Student: The target is a TIGR02450 family Trp-rich protein from Gammaproteobacteria: MNSINPKKLLHSKWTAVQPMDKQKHFEVTRVVFDSKGQIRECMITAAYSGATLLIDWRELQSQERWLQGWR

The starting antibody Fv, numbered sequentially along each chain, is: VH: QVQLQQSGPRLVRPSQTLSLTCAISGDSVSNEFAEWSWIRQSPSRGLEWLGRTNVYGSGDDDYAVSVKSRITVNPDTSRNQFTLQLNSVTPEDTALYYCARGYGGEEEGLNDFDYWGQGTLVTVSS VL: QSALTQPASVSGSPGQSITISCTGTSSVKISDSFLSWYQQHPDKAPKVLLYEDSKRASGVSSRFSGSKSGNTASLTISGLQAEDQADYHCSSYFVGKGWVFGGGTKLTVL

Here is the predicted structure of the unmutated complex.
């Protein structure tokens, strides 16, 4: 699994193992924490199209779906 | 109440390094939910984001492409401040320089520049 | 040239409503989630008015509202007042570029 520090997730770069609409490079562009310090909202933005998606940040832990960095 | 107080020279000669300091009160430069940026303003280019501290982010786009070969933005935790160094300046670097806090993660989720320094007008001239 | 285009100036009379536009290019699309508006009075730093397209920053009057249609965002100021005379800037975040500001719009209240 990818090791993720949630407090350093913003601006992290990711590659989708299976490209989405020919988009494989993404950046985490928004992270919102709740009052207990847990992530309430996580958004990724495609580098080439600017398309923005809400995701569960825990999906990025799957090495079968996501690689850390733009590869 | 967060306040950003800028200091640094008003006149810098071409080819020298422009160095500015932004002192923070009411927050910590190490605040993991904040990004600390430099933004400049000129009549010809308007507002121009230059870069942010890399304590929080991860890489090549922490600095604007137009200056990334010449810029460094560094936190100083011991003095609770952050600095701009812009190398090899030319007259085109003449501008009003601001420091600003970008707030990117606590409950409200603001991802914009909510506090700004007072501005430092820097002239690059012989 | 900024990737975000604003009109250079707009004007209105007290009590009227005005709208300031901010448009991306065909290759630079405005994100719904990262569009902000700033007000800047002469010799002052910018002050955030709206973020996330239409959410008002703390203490900002409800006379300021935002909307987006396609690749154009709009700031609307209703009930125009003399103190609204200022420069207005849009901004957005672009993956690979960072923050970009529009060229700014001077609002004159006549």
């Amino acid at each position: 699994m990818n090791s993720i520090n949630p407090k350093k997730l913003l601006h992290s770069k990711w590659t989708a193992v299976q490209p989405m609409d020919k988009q494989k490079h993404f950046e985490v562009t928004r992270v919102v924490f709740d009052s207990k310090g847990q992530i309430r909202e996580c958004m990724i933005t495609a580098a080439y199209s600017g398309a923005t998606l809400l995701i569960d940040w825990r999906e990025l832990q799957s090495q079968e779906r996501w690689l850390q960095g733009w590869r | 109440q967060v306040q950003l107080q800028q200091s640094g020279p008003r006149l810098v000669r071409p080819s020298q390094t422009l160095s500015l300091t932004c002192a923070i009160s009411g927050d910590s430069v190490s605040n993991e939910f904040a990004e600390w940026s430099w933004i400049r303003q000129s009549p010809s280019r308007g507002l121009e984001w230059l870069g942010r501290t890399n304590v929080y982010g991860s890489g090549d786009d922490d600095y604007a492409v137009s200056v990334k070969s010449r810029i460094t933005v560094n936190p100083d935790t011991s003095r609770n401040q952050f600095t701009l160094q812009l190398n090899s300046v030319t007259p085109e670097d003449t501008a009003l320089y601001y420091c600003a806090r970008g707030y990117g993660g606590e409950e409200e989720g603001l991802n914009d520049f909510d506090y700004w320094g007072q501005g430092t007008l820097v002239t690059v001239s012989s | 040239q900024s990737a975000l285009t604003q009109p250079a100036s707009v004007s209105g009379s007290p009590g009227q409503s005005i709208t300031i536009s901010c448009t991306g290019t065909s290759s630079v699309k405005i994100s719904d989630s990262f569009l902000s508006w700033y007000q800047q009075h002469p010799d002052k730093a910018p002050k955030v008015l709206l973020y996330e397209d239409s959410k008002r920053a703390s203490g900002v009057s409800s006379r300021f509202s935002g909307s987006k249609s396609g690749n154009t965002a709009s700031l609307t100021i209703s009930g125009l007042q003399a103190e609204d005379q200022a420069d207005y800037h849009c901004s957005s975040y672009f993956v690979g570029k960072g923050w970009v500001f529009g060229g700014g719009t001077k609002l004159t209240v006549l």

Tutor: Every structure and binding outcome we discuss is a computed prediction, not a measurement.

Student: What is your verdict on heavy-chain N111E: a help, a hindrance, or neither?

Tutor: A predicted hindrance. In the starting design, this CDR-H3 asparagine grazes target T29. With glutamate, the antibody cannot be placed reliably, so the added charge is only a possible cause.

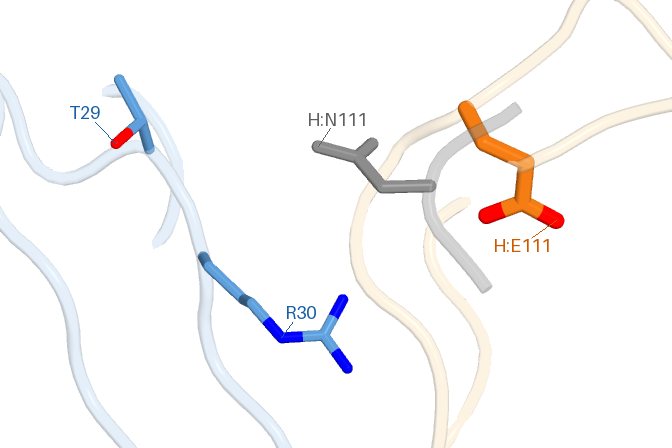
Heavy-chain N111E near target T29 and R30, with the old side chain gray, the new one orange and target residues blue. These views use one predicted model apiece and draw its polar contacts as dashes; some don't hold up in repeat predictions, and the text doesn't count them.

Student: Does heavy-chain E107W/light-chain Y93H reduce affinity?

Tutor: Yes, it reduces predicted affinity. Heavy-chain E107 in CDR-H3 rests against target D34, while light-chain Y93 in CDR-L3 contacts target H11 and hydrogen-bonds to target E27. The shorter histidine might miss that bond, but the new arrangement is uncertain and either substitution could be responsible.

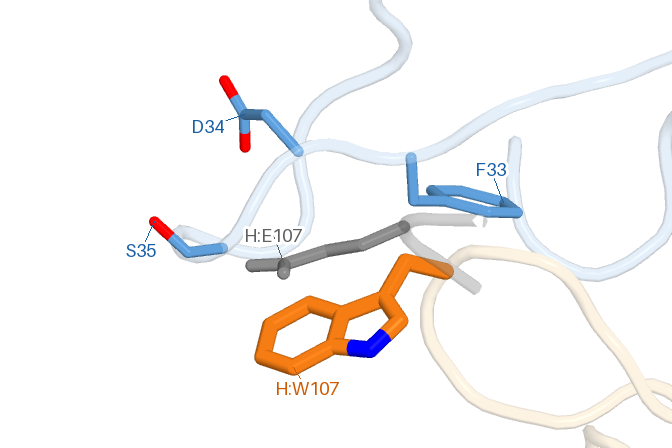
Heavy-chain E107W with target F33, D34 and S35.

Student: Does light-chain F34E do anything to binding at all?

Tutor: Yes, it is predicted to weaken it. This CDR-L1 ring lies against target T29 and R30. Glutamate could in principle pair with the arginine, yet no dependable complex emerges, suggesting that the ring's broad surface matters more.

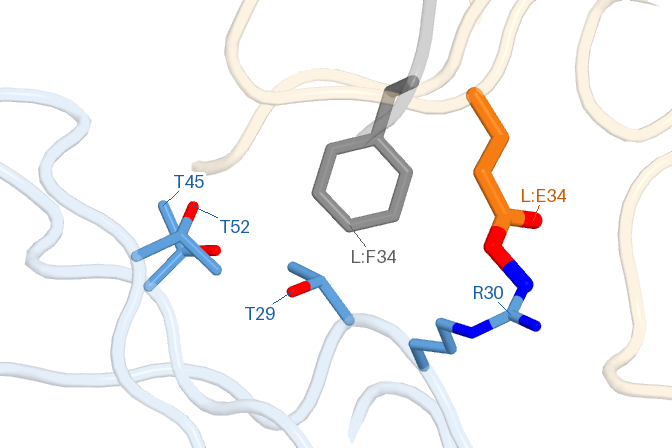
Light-chain F34E with target T29, R30, T45 and T52.

Student: Does heavy-chain R52Q/D61E improve complementarity at the interface?

Tutor: No, modelled binding worsens sharply. In CDR-H2, R52 hydrogen-bonds to target H11 and D61 forms a salt bridge with target K13. Glutamine removes a charge and glutamate lengthens the acid. Either could upset that fit, but the new contacts are unresolved.

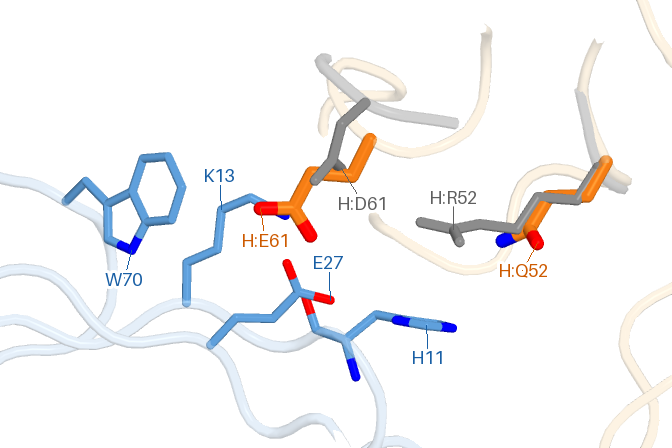
Heavy-chain R52Q/D61E overlaid on the earlier pose, with target H11, K13, E27 and W70.

Student: Would you label heavy-chain E32T/S58V a gain, a loss, or neutral?

Tutor: A large predicted loss. E32 in CDR-H1 lies against target K7, and S58 in CDR-H2 skims target H11 and K13. Losing an acid beside lysine might hurt, as might a greasy valine among polar neighbors. Without a trustworthy new structure, both remain guesses.

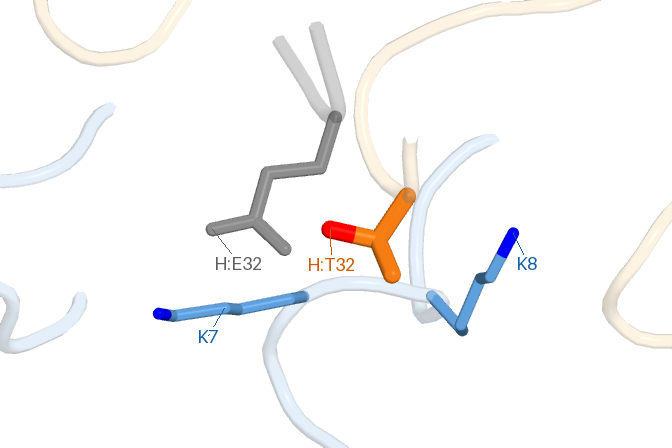
Heavy-chain E32T with target K7 and K8.

Student: Is heavy-chain R52N/Y56T a help, a hindrance, or neither?

Tutor: A major hindrance, as computed. In CDR-H2, R52 meets target H11 and Y56 leans on target L10. Both replacements are shorter and may fail to reach, though where this design sits is unclear.

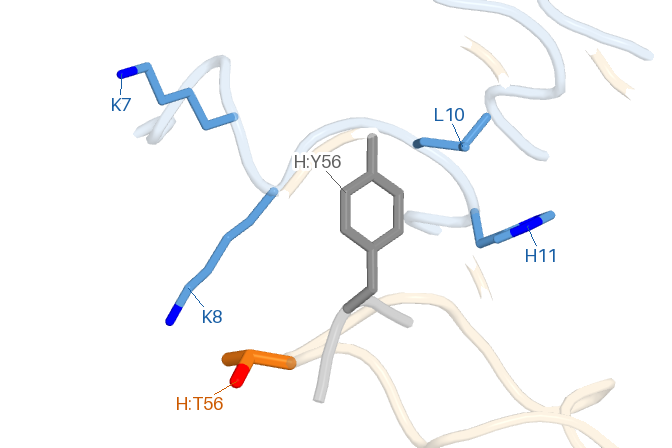
Heavy-chain Y56T overlaid on the earlier pose, with target K7, K8, L10 and H11.

Student: Does light-chain K29S/V95N reduce affinity?

Tutor: Yes, expected affinity falls steeply. K29 in CDR-L1 only brushes target S49, whereas V95 in CDR-L3 nestles among target E27, T45, A47 and W70. Polar asparagine may suit that partly hydrophobic patch poorly, but the substitutions come together and yield no reliable placement.

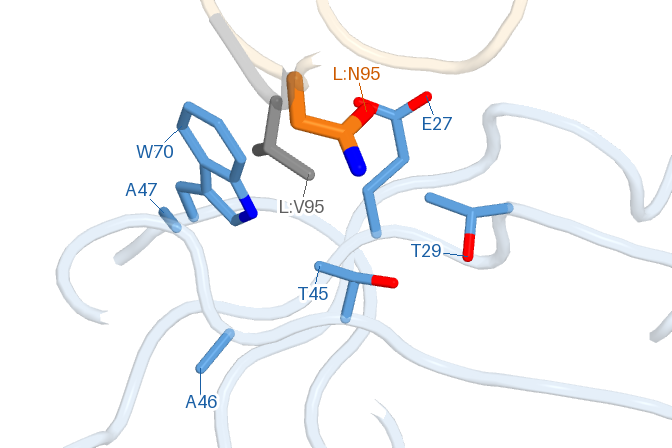
Light-chain V95N overlaid on the earlier pose, with target E27, T45, A47 and W70.

Student: Does heavy-chain D60N/light-chain S33E affect binding at all?

Tutor: Yes, it greatly weakens predicted binding. Heavy-chain D60 in CDR-H2 has no lasting target contact, and light-chain S33 in CDR-L1 just grazes target M43 and T52. The new complex is uncertain, and those sparse contacts don't explain the drop.

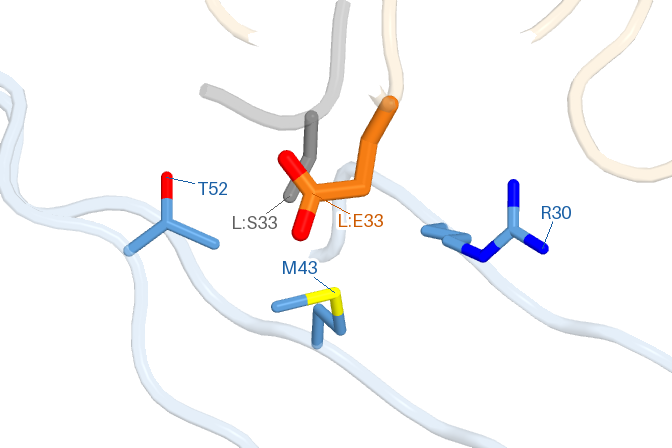
Light-chain S33E with target R30, M43 and T52.

Student: Does heavy-chain D61Q improve complementarity?

Tutor: No, computed binding worsens. The aspartate pairs with target K13, despite sitting near the like charge of target E27. Neutral glutamine keeps no steady contact, suggesting that the salt bridge outweighs the repulsion.

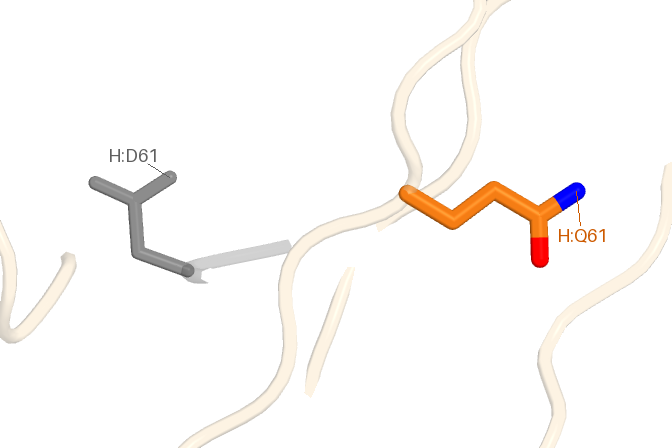
Heavy-chain D61Q, with the old binder overlaid on the new pose.

Student: Is heavy-chain G109D a gain, a loss, or neutral?

Tutor: A predicted loss. This CDR-H3 glycine lightly touches target R30 and V32. Aspartate finds no lasting partner, even in that arginine, so the loop may need glycine's small size or flexibility.

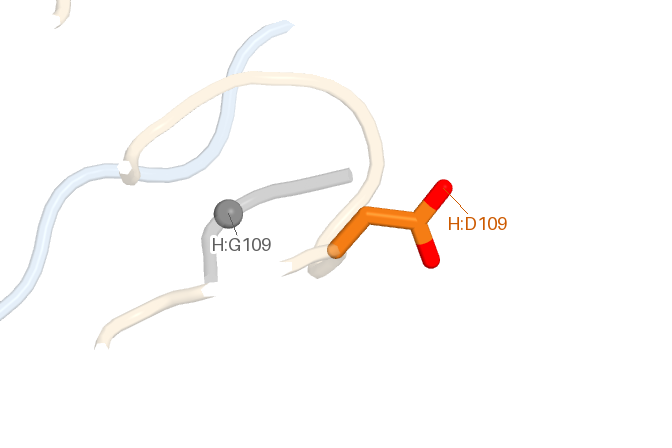
Heavy-chain G109D, with the old binder overlaid on the new pose.

Student: What is your verdict on light-chain V95L?

Tutor: A severe hindrance in the prediction. Valine fits against target E27, T45, A47 and W70, while leucine leaves the complex unresolved. Both are hydrophobic, so valine's compact, beta-branched shape probably matters.

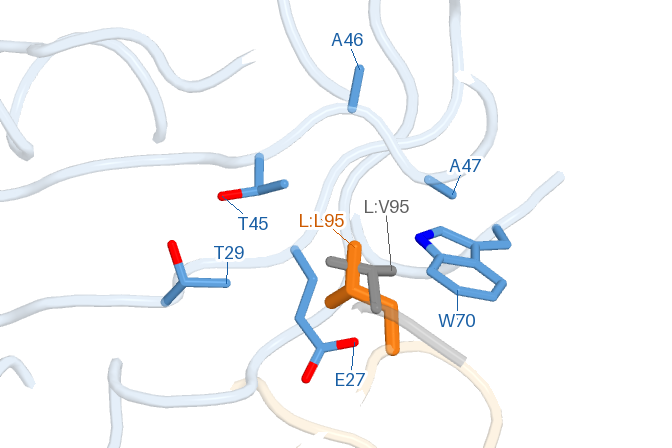
Light-chain V95L with target E27, T45, A47 and W70.

Student: Does heavy-chain G104I reduce affinity?

Tutor: Yes, modelled affinity drops. This CDR-H3 glycine scarcely reaches target L10 and V31, whereas isoleucine presses against target L10 and F33. The added packing doesn't explain the result; perhaps the bulk strains the loop.

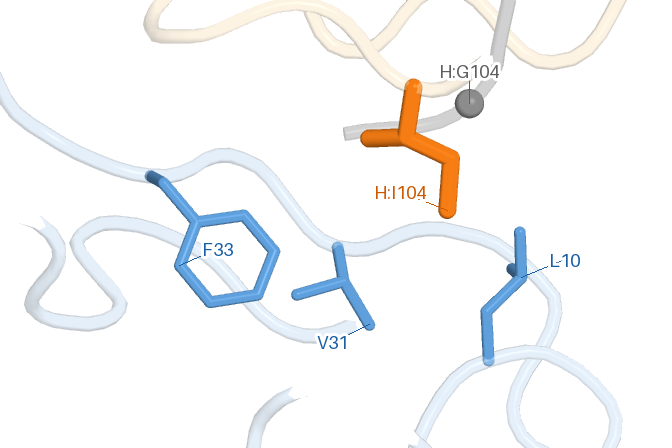
Heavy-chain G104I with target L10, V31 and F33.

Student: Does heavy-chain R52S do anything to binding?

Tutor: Yes, predicted binding becomes much weaker. Arginine lies against target H11 and hydrogen-bonds to it, while serine gives no credible complex. This isolates position 52 and, consistent with the glutamine and asparagine designs, suggests that arginine's reach or charge is needed.

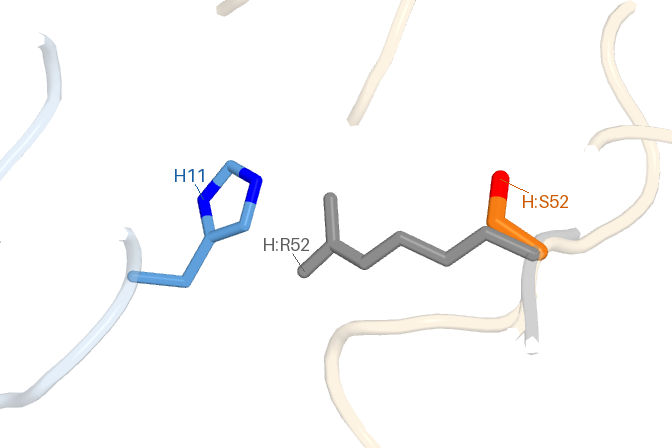
Heavy-chain R52S overlaid on the earlier pose, with target H11.

Student: Does heavy-chain F33L improve complementarity?

Tutor: No, expected binding is about the same. Either residue at this CDR-H1 position rests on the target's own F33, so a nonaromatic hydrophobic side chain seems sufficient. The start remains the best design so far, with no substitution carried forward.

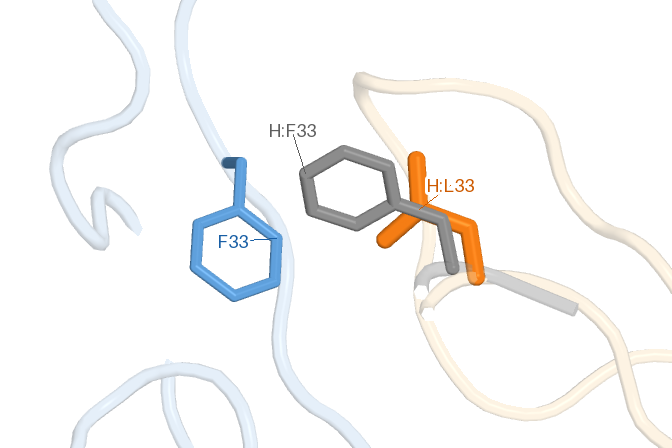
Heavy-chain F33L with target F33.

Student: How would you label heavy-chain E108T: gain, loss, or neutral?

Tutor: A predicted gain. The CDR-H3 glutamate only brushes target R30, whereas threonine's backbone hydrogen-bonds to the backbone of target V31. Threonine favors extended conformations, which may help the loop lie along that strand. This becomes the best design so far.

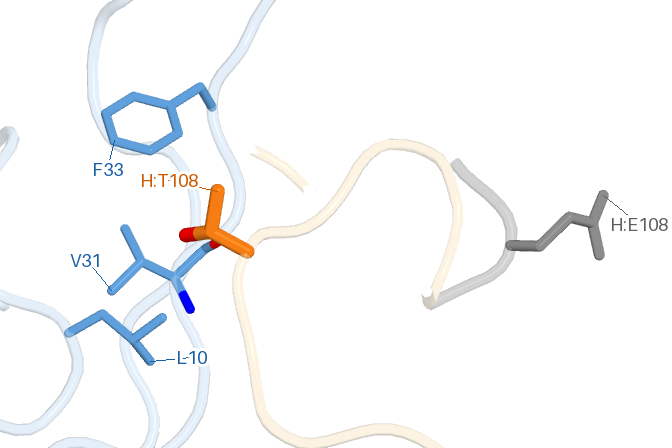
Heavy-chain E108T with target L10, V31 and F33, the old binder overlaid on the new pose.

Student: Added to that design, is heavy-chain D112P/light-chain L35V a help, a hindrance, or neither?

Tutor: A large predicted help, and both substitutions are kept. Neither position, in CDR-H3 and CDR-L1 respectively, holds a target contact before or after, but the antibody shifts. Heavy-chain E107 gains a backbone-to-backbone hydrogen bond with target F33, packing against target D34, and a hydrogen bond to the backbone of target S35. Packing is lost between heavy-chain E35 and target H11, and between light-chain F34 and target T29.

Proline may stiffen its loop and valine may adjust internal packing, but neither can be credited alone.

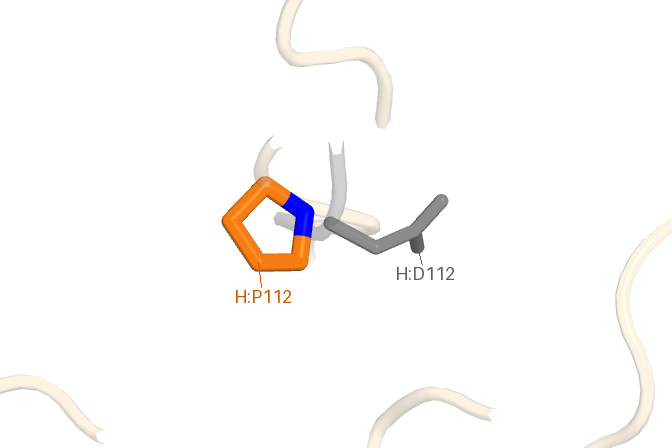
Heavy-chain D112P, with the old binder overlaid on the new pose.

Student: Which design is best overall?

Tutor: The one combining heavy-chain E108T/D112P with light-chain L35V, which has a confidently modelled interface and far better predicted binding than the start: VH: QVQLQQSGPRLVRPSQTLSLTCAISGDSVSNEFAEWSWIRQSPSRGLEWLGRTNVYGSGDDDYAVSVKSRITVNPDTSRNQFTLQLNSVTPEDTALYYCARGYGGEETGLNPFDYWGQGTLVTVSS VL: QSALTQPASVSGSPGQSITISCTGTSSVKISDSFVSWYQQHPDKAPKVLLYEDSKRASGVSSRFSGSKSGNTASLTISGLQAEDQADYHCSSYFVGKGWVFGGGTKLTVL

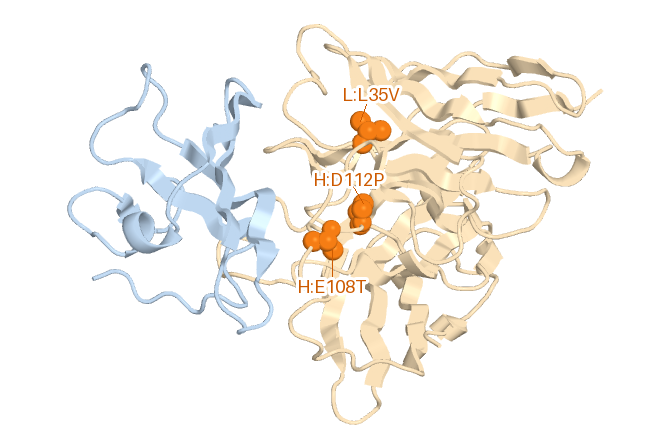
The whole final complex, with the target pale blue, the binder pale orange and side chains that differ from the start as orange spheres.

Student: So what does this target want from a binder?

Tutor: On the heavy chain, the predictions favor a long, basic R52 against target H11 and an acidic D61 paired with target K13. Heavy-chain position 33 accepts phenylalanine or leucine. On the light chain, they favor aromatic F34 against target R30 and compact V95 beside target A47 and W70. Heavy-chain E32 pairs with target K7, and light-chain Y93 hydrogen-bonds to target E27, though neither is tested alone.

They also favor a CDR-H3 that meets the target backbone to backbone, as heavy-chain G105 and E107 do at target F33 in the best design. Threonine at heavy-chain 108 and the heavy-chain P112/light-chain V35 pair may support that shape.

They argue against shortening heavy-chain R52, neutralizing heavy-chain D61, enlarging heavy-chain G104 or light-chain V95, and placing acids at heavy-chain 109, heavy-chain 111 or light-chain 34.